# Side-chain edits in a minibinder modelled against GemA

An arginine, met by both acidic and aromatic side chains of the binder, is the most distinctive residue of the site studied on the bacterial regulatory protein GemA. It lies at the edge of a largely helical, hydrophobic surface, against which a 92-residue minibinder was modelled. Every structure and every binding outcome described here was computed, and none was measured.

Target sequence: MTEQLNLITGLTEHERKKLFSWVASLPEEQIIEIFQDGVKRSFQLKGERPDLSGRITKYCAFVMAARKGGWDTIKGKGYRVADQEQYEDFTHLRRAAAATLVTRGRKPVLRRKILAYWGEVKALKSDGMGFRVIAGYLQSKRKLKVSATYLSKLWKEVEKND

Starting binder sequence: MESKFLRFMRRMVKKQAPPELEEAVERFFRRLEKSPLGDPENAYVLIMLFMELMDLLEAIARGDEKAEEALRRFLENVDLDEYRREFEEEFS

This is the structural model for those sequences.
């Protein structure tokens, strides 16, 4: 079983456990997005592998959704394109969604990278640190160049309704 | 102390639960918080548990009467230690 799960997800059991802990630390909006992407991926996986149980299908689809949702970025692998067709299909869907929506933010890469470390941002904030200190932490520890002003704006956007 | 994800999970489940299950849901989350599954290192099990609960709640919202009975039985009777062991056997 573990060899099959490792092959489908691309991660060992140990790595999958770390991934789940990371998801649990994300902002609620990002957690919901990963669950939703996981549902979409589970239909695709069930079609390709009808031999898998429903629980295994959901498990694997969730792990793959979380990998695309930021896990691969924080492991230092960068955003790798498995092949050009997959990248172009993902980009096409993103462009189509943007064209049908009114206004969206324009800094998706930086925003996504910061949100991948959001658990740490929240912990530092709860310890009483200001956004200038948190920005310095992200730059020195995580190599993310971000202003305190942008962090403050992002915080208000993410934490406003909780 | 309730973890961040457990707090999120409790809020989402309580929002979707029908009134008939409110007490069962509340008691279940009190048990879950006090169990080893409530600890952050068990997020891998807790996330899967959450997905299964939300699936049942969605079925209840669609009018599946068997799903409501199934969820009530699960909330009232689940052995959390056994659930973790079975999960780890399946996904190890």
């Amino acid at each position: 079983m573990t060899e099959q799960l490792n092959l489908i997800t691309g991660l060992t059991e140990h790595e999958r456990k770390k991934l789940f802990s990371w998801v649990a630390s994300l902002p609620e909006e990002q957690i919901i997005e990963i669950f939703q992407d996981g549902v979409k991926r589970s239909f695709q996986l069930k079609g390709e592998r009808p031999d898998l149980s429903g629980r295994i299908t959901k498990y694997c689809a969730f792990v793959m959704a979380a990998r695309k949702g930021g896990w691969d970025t924080i492991k230092g692998k960068g955003y790798r394109v498995a092949d050009q067709e997959q990248y172009e299909d993902f980009t096409h869907l993103r462009r189509a969604a943007a064209a049908t929506l009114v206004t969206r933010g324009r800094k998706p890469v930086l925003r996504r990278k910061i949100l991948a470390y959001w658990g740490e941002v929240k912990a530092l904030k709860s310890d009483g640190m200001g956004f200038r200190v948190i920005a310095g932490y992200l730059q020195s520890k995580r190599k993310l160049k971000v202003s305190a002003t942008y962090l403050s704006k992002l915080w208000k956007e993410v934490e406003k309704n909780d | 102390m309730e973890s961040k994800f457990l707090r999120f999970m409790r809020r989402m489940v309580k929002k979707q639960a029908p009134p008939e299950l409110e007490e069962a849901v509340e008691r279940f989350f009190r048990r879950l918080e006090k169990s080893p599954l409530g600890d952050p290192e068990n997020a891998y099990v807790l996330i899967m548990l959450f997905m299964e609960l939300m699936d049942l709640l969605e079925a209840i919202a669609r009018g599946d009467e068997k799903a409501e009975e199934a969820l009530r039985r699960f909330l009232e009777n689940v052995d959390l230690d056994e659930y973790r062991r079975e999960f780890e056997e399946e996904f190890s």

Initially, binder helix 3 covered target Phe20, Val23, Phe35, Tyr59 and Phe62. Helix 1 lay against target Ala24, Glu28, Ile31 and Ile32, while helices 3 and 5 both reached the arginine, Arg55. A script chose the edits, all in the binder. Each mutant was built on and compared with the baseline, the best design up to that point.

## 1. Phe8Met/Arg11His

In binder helix 1, Phe8 rested on target Glu28, Ile31 and Ile32, and Arg11 formed a salt bridge with Glu28. The mutant was predicted to bind much more weakly. Met8 no longer reached Ile32, although binder Met12 now did, and His11 had no lasting contact. Histidine is shorter than arginine and mostly neutral, so the missing salt bridge may have contributed.

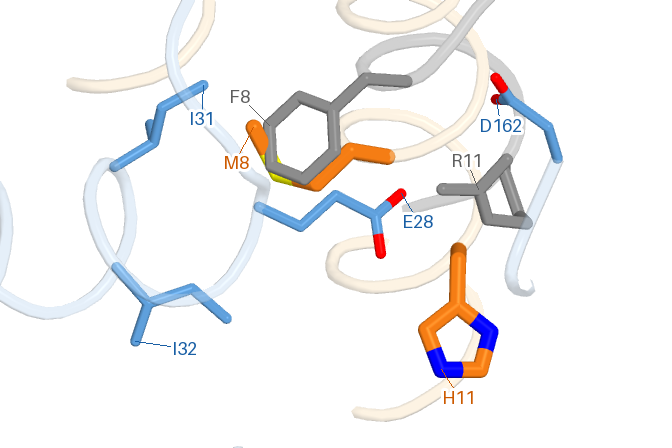
Phe8Met/Arg11His near target Glu28, Ile31 and Ile32, with old side chains in gray, new ones in orange and target residues in blue. These views use one predicted model apiece and draw its polar contacts as dashes; a bond that most other predictions lack is treated as absent in the text.

## 2. Arg11Asn/Ile47Trp/Ser92Lys

Binder Arg11 paired with target Glu28, Ile47 in helix 3 sat among target Phe20, Val23, Phe35 and Phe62, and the terminal Ser92 hydrogen-bonded to target Glu13. The modelled interface deteriorated sharply. Asn11 lost the salt bridge, Trp47 exchanged Val23 for target Ile31, and the Lys92 backbone bonded to target Thr2. Both the lost charge pair and the bulky indole were plausible causes.

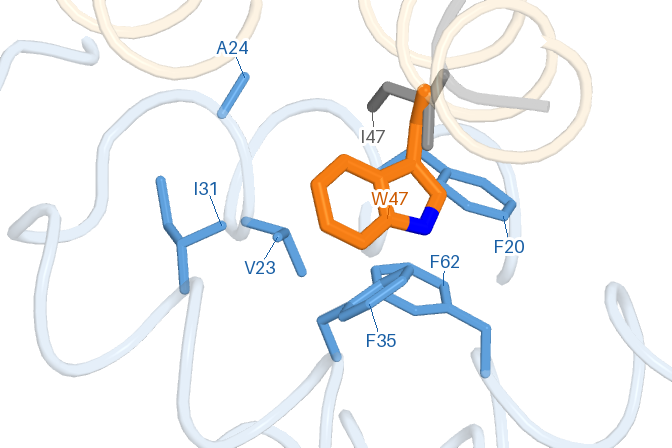
Ile47Trp among target Phe20, Val23, Ile31, Phe35 and Phe62.

## 3. Glu41Asp/Tyr44Met/Phe50Leu

Binder Glu41, in a loop, made no persistent contact. In helix 3, Tyr44 lay against target Lys17 and Phe20, and Phe50 against target Phe35. This mutant was a better predicted binder and became the baseline, carrying all three edits forward.

Asp41 stayed clear of the target, Leu50 still met Phe35, and Met44 spanned Phe20 and target Tyr59. Binder Ala43 gained Phe20, and binder Lys4 no longer sat near the like charge of target Lys122. Flexible aliphatic side chains may have fitted this aromatic surface more closely than rings did, but no edit was tested alone.

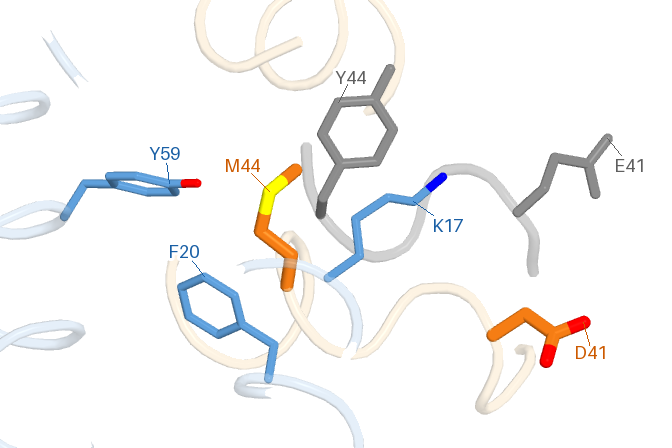
Tyr44Met and Glu41Asp with target Lys17, Phe20 and Tyr59.

## 4. Phe5Ile/Tyr83Thr

Binder Phe5 in helix 1 covered target Ala24 and Ile31, and Tyr83 in helix 5 only grazed target Arg55. Predicted binding was essentially unchanged, and the baseline was kept. Ile5 retained only Ala24, and Thr83 had no stable partner. New salt bridges from binder Lys4 and Arg7 to target Asp162 may have offset the thinner packing.

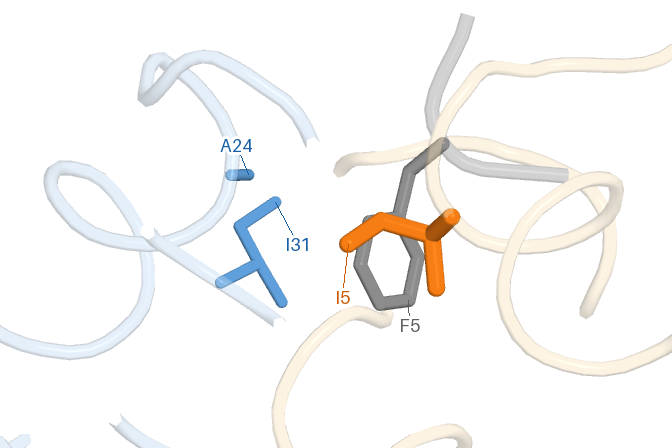
Phe5Ile beside target Ala24 and Ile31.

## 5. Met44Val/Tyr83Asp/Phe87His

Binder Met44 bridged target Phe20 and Tyr59, while in helix 5 Tyr83 brushed target Arg55 and Phe87 leaned on it. The combination was computed to be strongly unfavorable. The binder could not be placed reliably, so its new contacts were unknown. In general, valine has less reach than methionine and suits a helix less well, and histidine offers less nonpolar surface than phenylalanine.

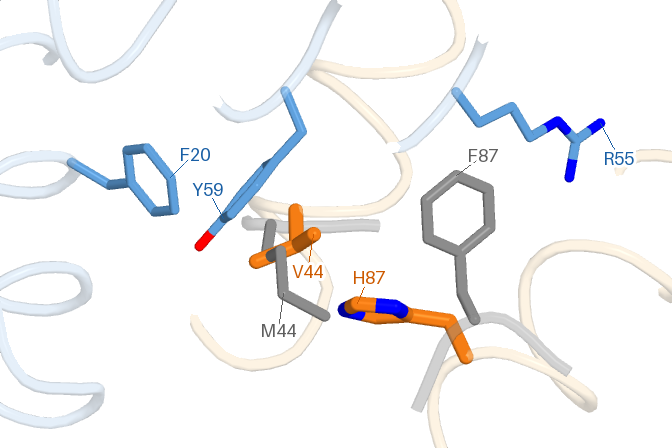
Met44Val and Phe87His with target Phe20, Arg55 and Tyr59.

## 6. Lys4Asn/Ala43Val/Ser92Lys

Binder Lys4 in helix 1 lightly touched target Ser25 and Leu26, Ala43 in helix 3 abutted target Phe20, and the Ser92 backbone now bonded to target Thr2. The result was a far poorer predicted binder. Asn4 lost contact, Val43 stayed on Phe20, and Lys92 merely skimmed target Met1. Branched valine may have crowded a close approach, though the contacts did not explain so large a decline.

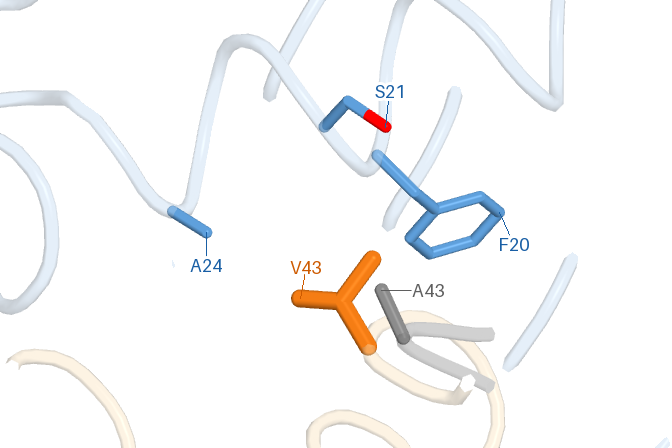
Ala43Val next to target Phe20, Ser21 and Ala24.

## 7. Lys4His/Ile47Met/Asp55Arg

Binder Lys4 skirted target Ser25 and Leu26, Ile47 filled the hydrophobic center of the site, and Asp55 in helix 3 paired with target Lys58. Much weaker binding was predicted, and no trustworthy arrangement of the complex emerged. An arginine facing Lys58 would turn attraction into repulsion, a likely penalty that could not be separated from the other edits.

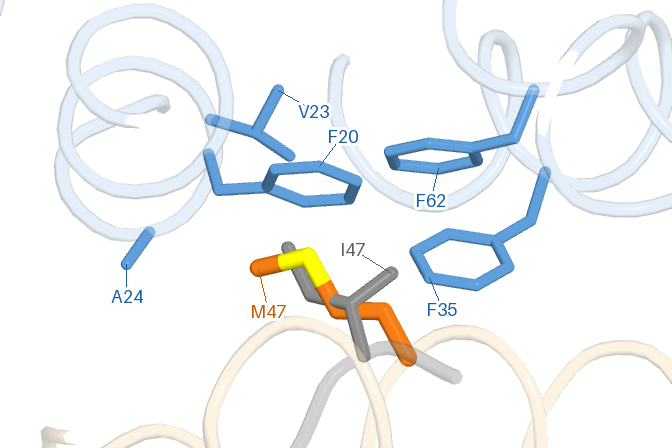
Ile47Met among target Phe20, Val23, Phe35 and Phe62.

## 8. Arg7Tyr/Ser92His

Binder Arg7 in helix 1 had no regular partner, and Ser92 made its backbone hydrogen bond to target Thr2. The modelled interface deteriorated markedly. Tyr7 found no partner either, and His92 only brushed target Glu13 and Lys17. The binder shifted, separating its Phe5, Phe8 and Arg11 from target Ala24, Ile31 and Glu28, respectively. This displacement of helix 1 may have mattered more than the local changes.

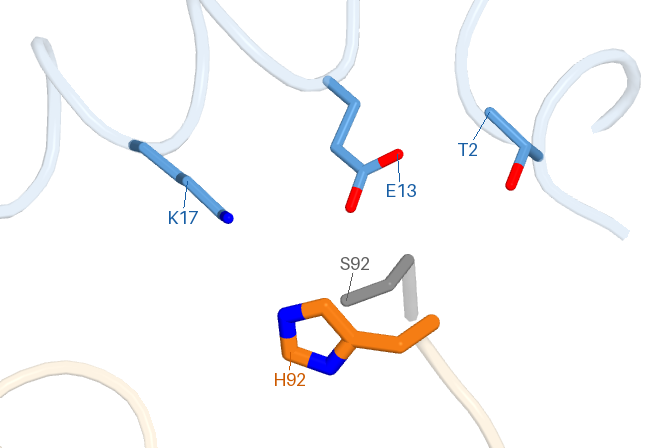
Ser92His with target Thr2, Glu13 and Lys17.

## 9. Ile47Leu/Glu52Asp

In helix 3, binder Ile47 touched target Phe20, Val23, Phe35 and Phe62, and Glu52 formed a salt bridge with target Arg55. These edits were computed to be highly unfavorable. Asp52 kept the salt bridge, but Leu47 lost Val23 and Phe35, and binder Phe87 left Arg55. Leucine matches isoleucine in volume but branches farther from the backbone, which suggested that shape mattered here. The shorter acid may also have contributed.

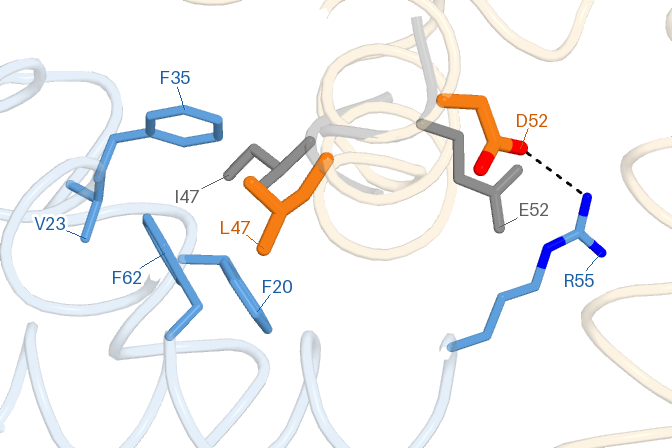
Ile47Leu/Glu52Asp with target Phe20, Val23, Phe35, Arg55 and Phe62.

## 10. Asp55Leu/Ser92Val

Binder Asp55 paired with target Lys58, and Ser92 bonded through its backbone to target Thr2. This mutant was predicted to bind far more weakly. Leu55 lay against target Val39, Phe43 and Lys58, and Val92 made only glancing contact with target Glu13 and Lys17. The salt bridge from binder Glu52 to target Arg55 also disappeared. Added hydrophobic contact apparently failed to repay the lost polar interactions.

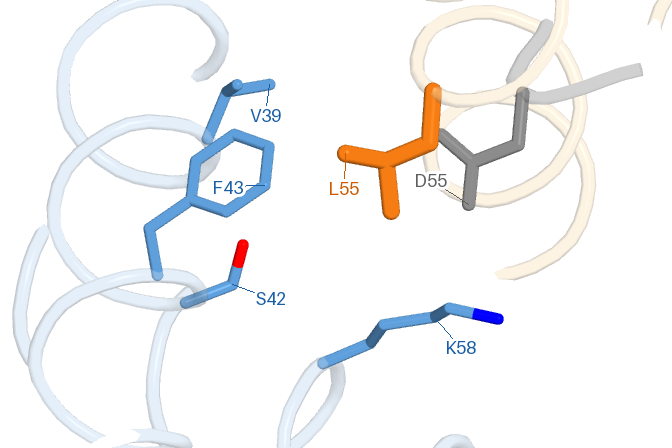
Asp55Leu near target Val39, Phe43 and Lys58.

## 11. Phe8Pro/Met12Glu

In helix 1, binder Phe8 covered target Glu28, Ile31 and Ile32, while Met12 just reached Ile32. The mutant was about as good a predicted binder as the baseline, which was retained. In a shifted pose, Pro8 kept Glu28 and Ile32, and Glu12 rested on Ile32 and hydrogen-bonded to target Gln36. Binder Phe5 gained target Val23 and Phe35. Proline usually disrupts helices, but these additions may have compensated.

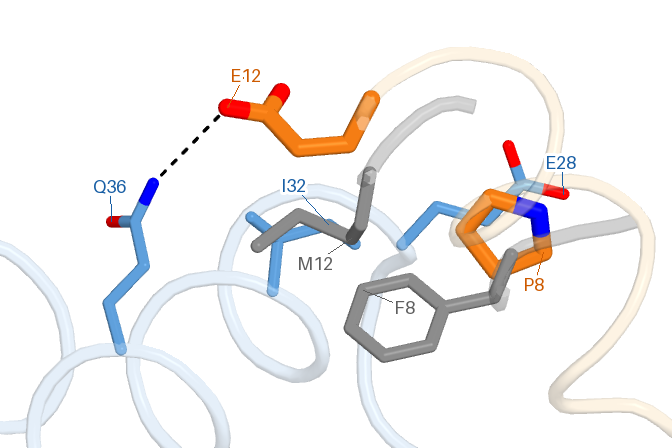
Phe8Pro/Met12Glu near target Glu28, Ile32 and Gln36, with the old binder laid onto the new pose.

## 12. Lys4Arg/Leu49Met

Binder Lys4 made slight contact with target Ser25 and Leu26, and Leu49 in helix 3 had no consistent partner. The mutant was predicted to bind more tightly, and both edits entered the baseline.

Arg4 lay against Ser25 and hydrogen-bonded to the backbone of target Ala24, Ser25 and Leu26, where a helix gives way to a loop. Met49 remained out of contact, and binder Glu86 replaced Glu90 as a partner of target Arg55. A guanidinium group can serve several backbone carbonyls at once, making Arg4 the likelier contributor, although it was not tested alone.

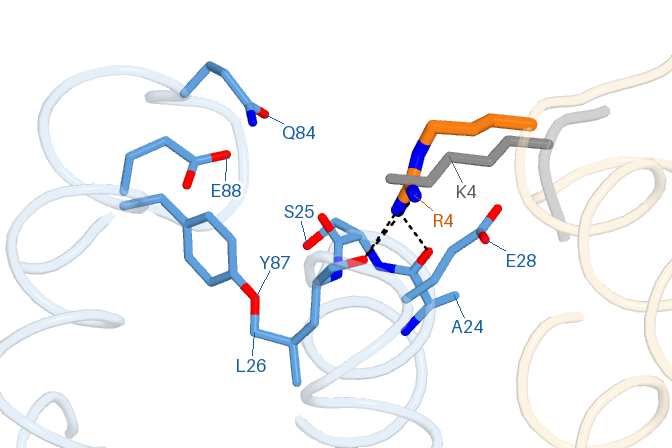
Lys4Arg beside target Ala24, Ser25 and Leu26.

## 13. Ile47Trp/Met51Phe

Binder Ile47 sat among target Phe20, Val23, Phe35 and Phe62, and Met51, one turn along helix 3, shared Phe35 and Phe62. The modelled interface deteriorated severely. Both new rings kept those partners, and Phe51 added target Lys58. However, the binder moved, and helix 1 lost contacts with target Leu26, Glu28 and Ile31. Extra central bulk probably levered it out of place.

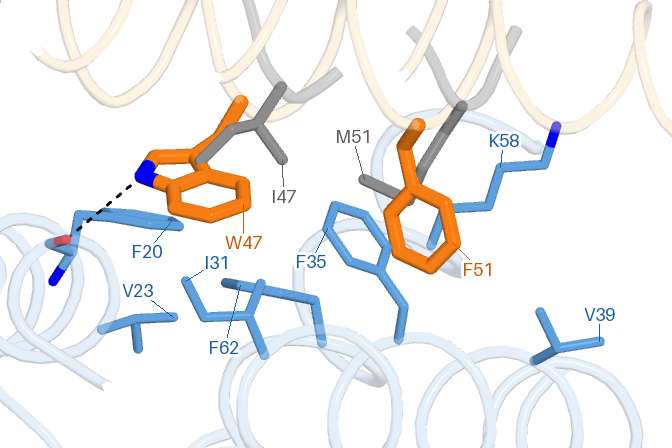
Ile47Trp/Met51Phe with target Phe20, Val23, Phe35, Lys58 and Phe62.

## 14. Pro40Glu/Met48Phe/Ala59Lys

Binder Pro40 in a loop and Ala59 in helix 3 did not engage the target, whereas Met48 rested on target Tyr59. The edits were computed to be roughly neutral and were not carried forward. Glu40 and Lys59 stayed uninvolved. Phe48 kept Tyr59 and added target Arg55, while binder Phe87 moved from Arg55 to Tyr59. Contacts therefore seemed mainly to have been redistributed.

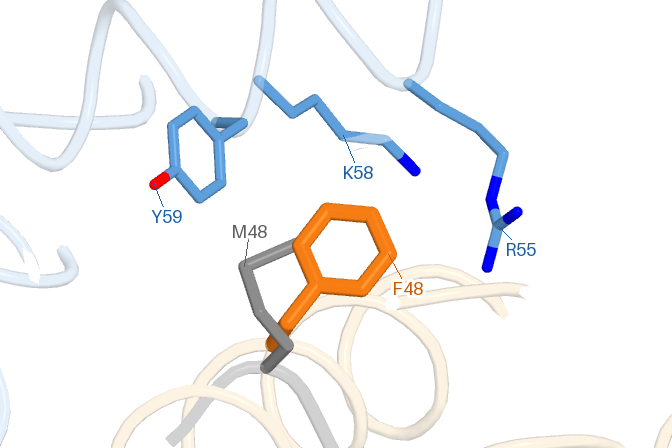
Met48Phe near target Arg55, Lys58 and Tyr59.

## 15. Phe8His/Glu52Trp/Phe87Trp

Binder Phe8 lay on target Glu28, Ile31 and Ile32, Glu52 paired with target Arg55, and Phe87 leaned on the same arginine. A much poorer predicted binder resulted. In an altered pose, His8 retained only Ile32, Trp52 scarcely met target Lys58, and Trp87 stayed on Arg55. Binder Arg4 also lost its bond to target Leu26. The missing salt bridge and looser helix 1 were both plausible causes.

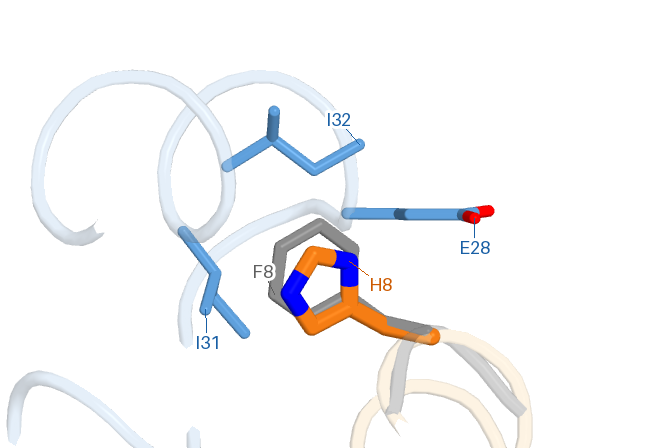
Phe8His near target Glu28, Ile31 and Ile32, with the old binder laid onto the new pose.

## The best design and what the target favors

Mutant 12 was the best design, carrying Lys4Arg/Glu41Asp/Tyr44Met/Leu49Met/Phe50Leu. It was predicted to bind far more tightly than the starting design, with a confidently modelled interface.

Final binder sequence: MESRFLRFMRRMVKKQAPPELEEAVERFFRRLEKSPLGDPDNAMVLIMMLMELMDLLEAIARGDEKAEEALRRFLENVDLDEYRREFEEEFS

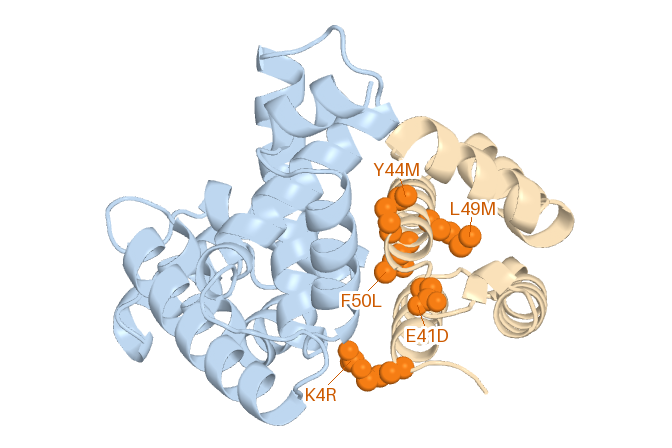
The whole final complex, with the target in pale blue, the binder in pale orange and side chains that differ from the start as orange spheres.

Because edits always came in groups, individual preferences remained inferences. At the center, the predictions favored moderately sized aliphatic side chains against target Phe20, Val23, Phe35, Tyr59 and Phe62: binder Ala43, Met44, Ile47, Leu50 and Met51. Every mutant that replaced Ile47 was a much poorer predicted binder, whereas position 48 accepted methionine or phenylalanine.

Around that center, they favored complementary polar groups: binder Arg4 at the target backbone from Ala24 to Leu26, Arg11 opposite target Glu28, Glu52 and Glu86 opposite target Arg55, and Asp55 opposite target Lys58. Binder Phe5 and Phe8 supplied nonpolar cover near target Ile31, with some latitude when new contacts formed. Phe87 and the never-edited Phe91 flanked target Arg55, and Ser92 was best retained. The predictions argued against enlarging the central side chains, giving up the salt bridges of binder Arg11, Glu52 or Asp55, and adding hydrophobic contact at the expense of the surrounding polar interactions.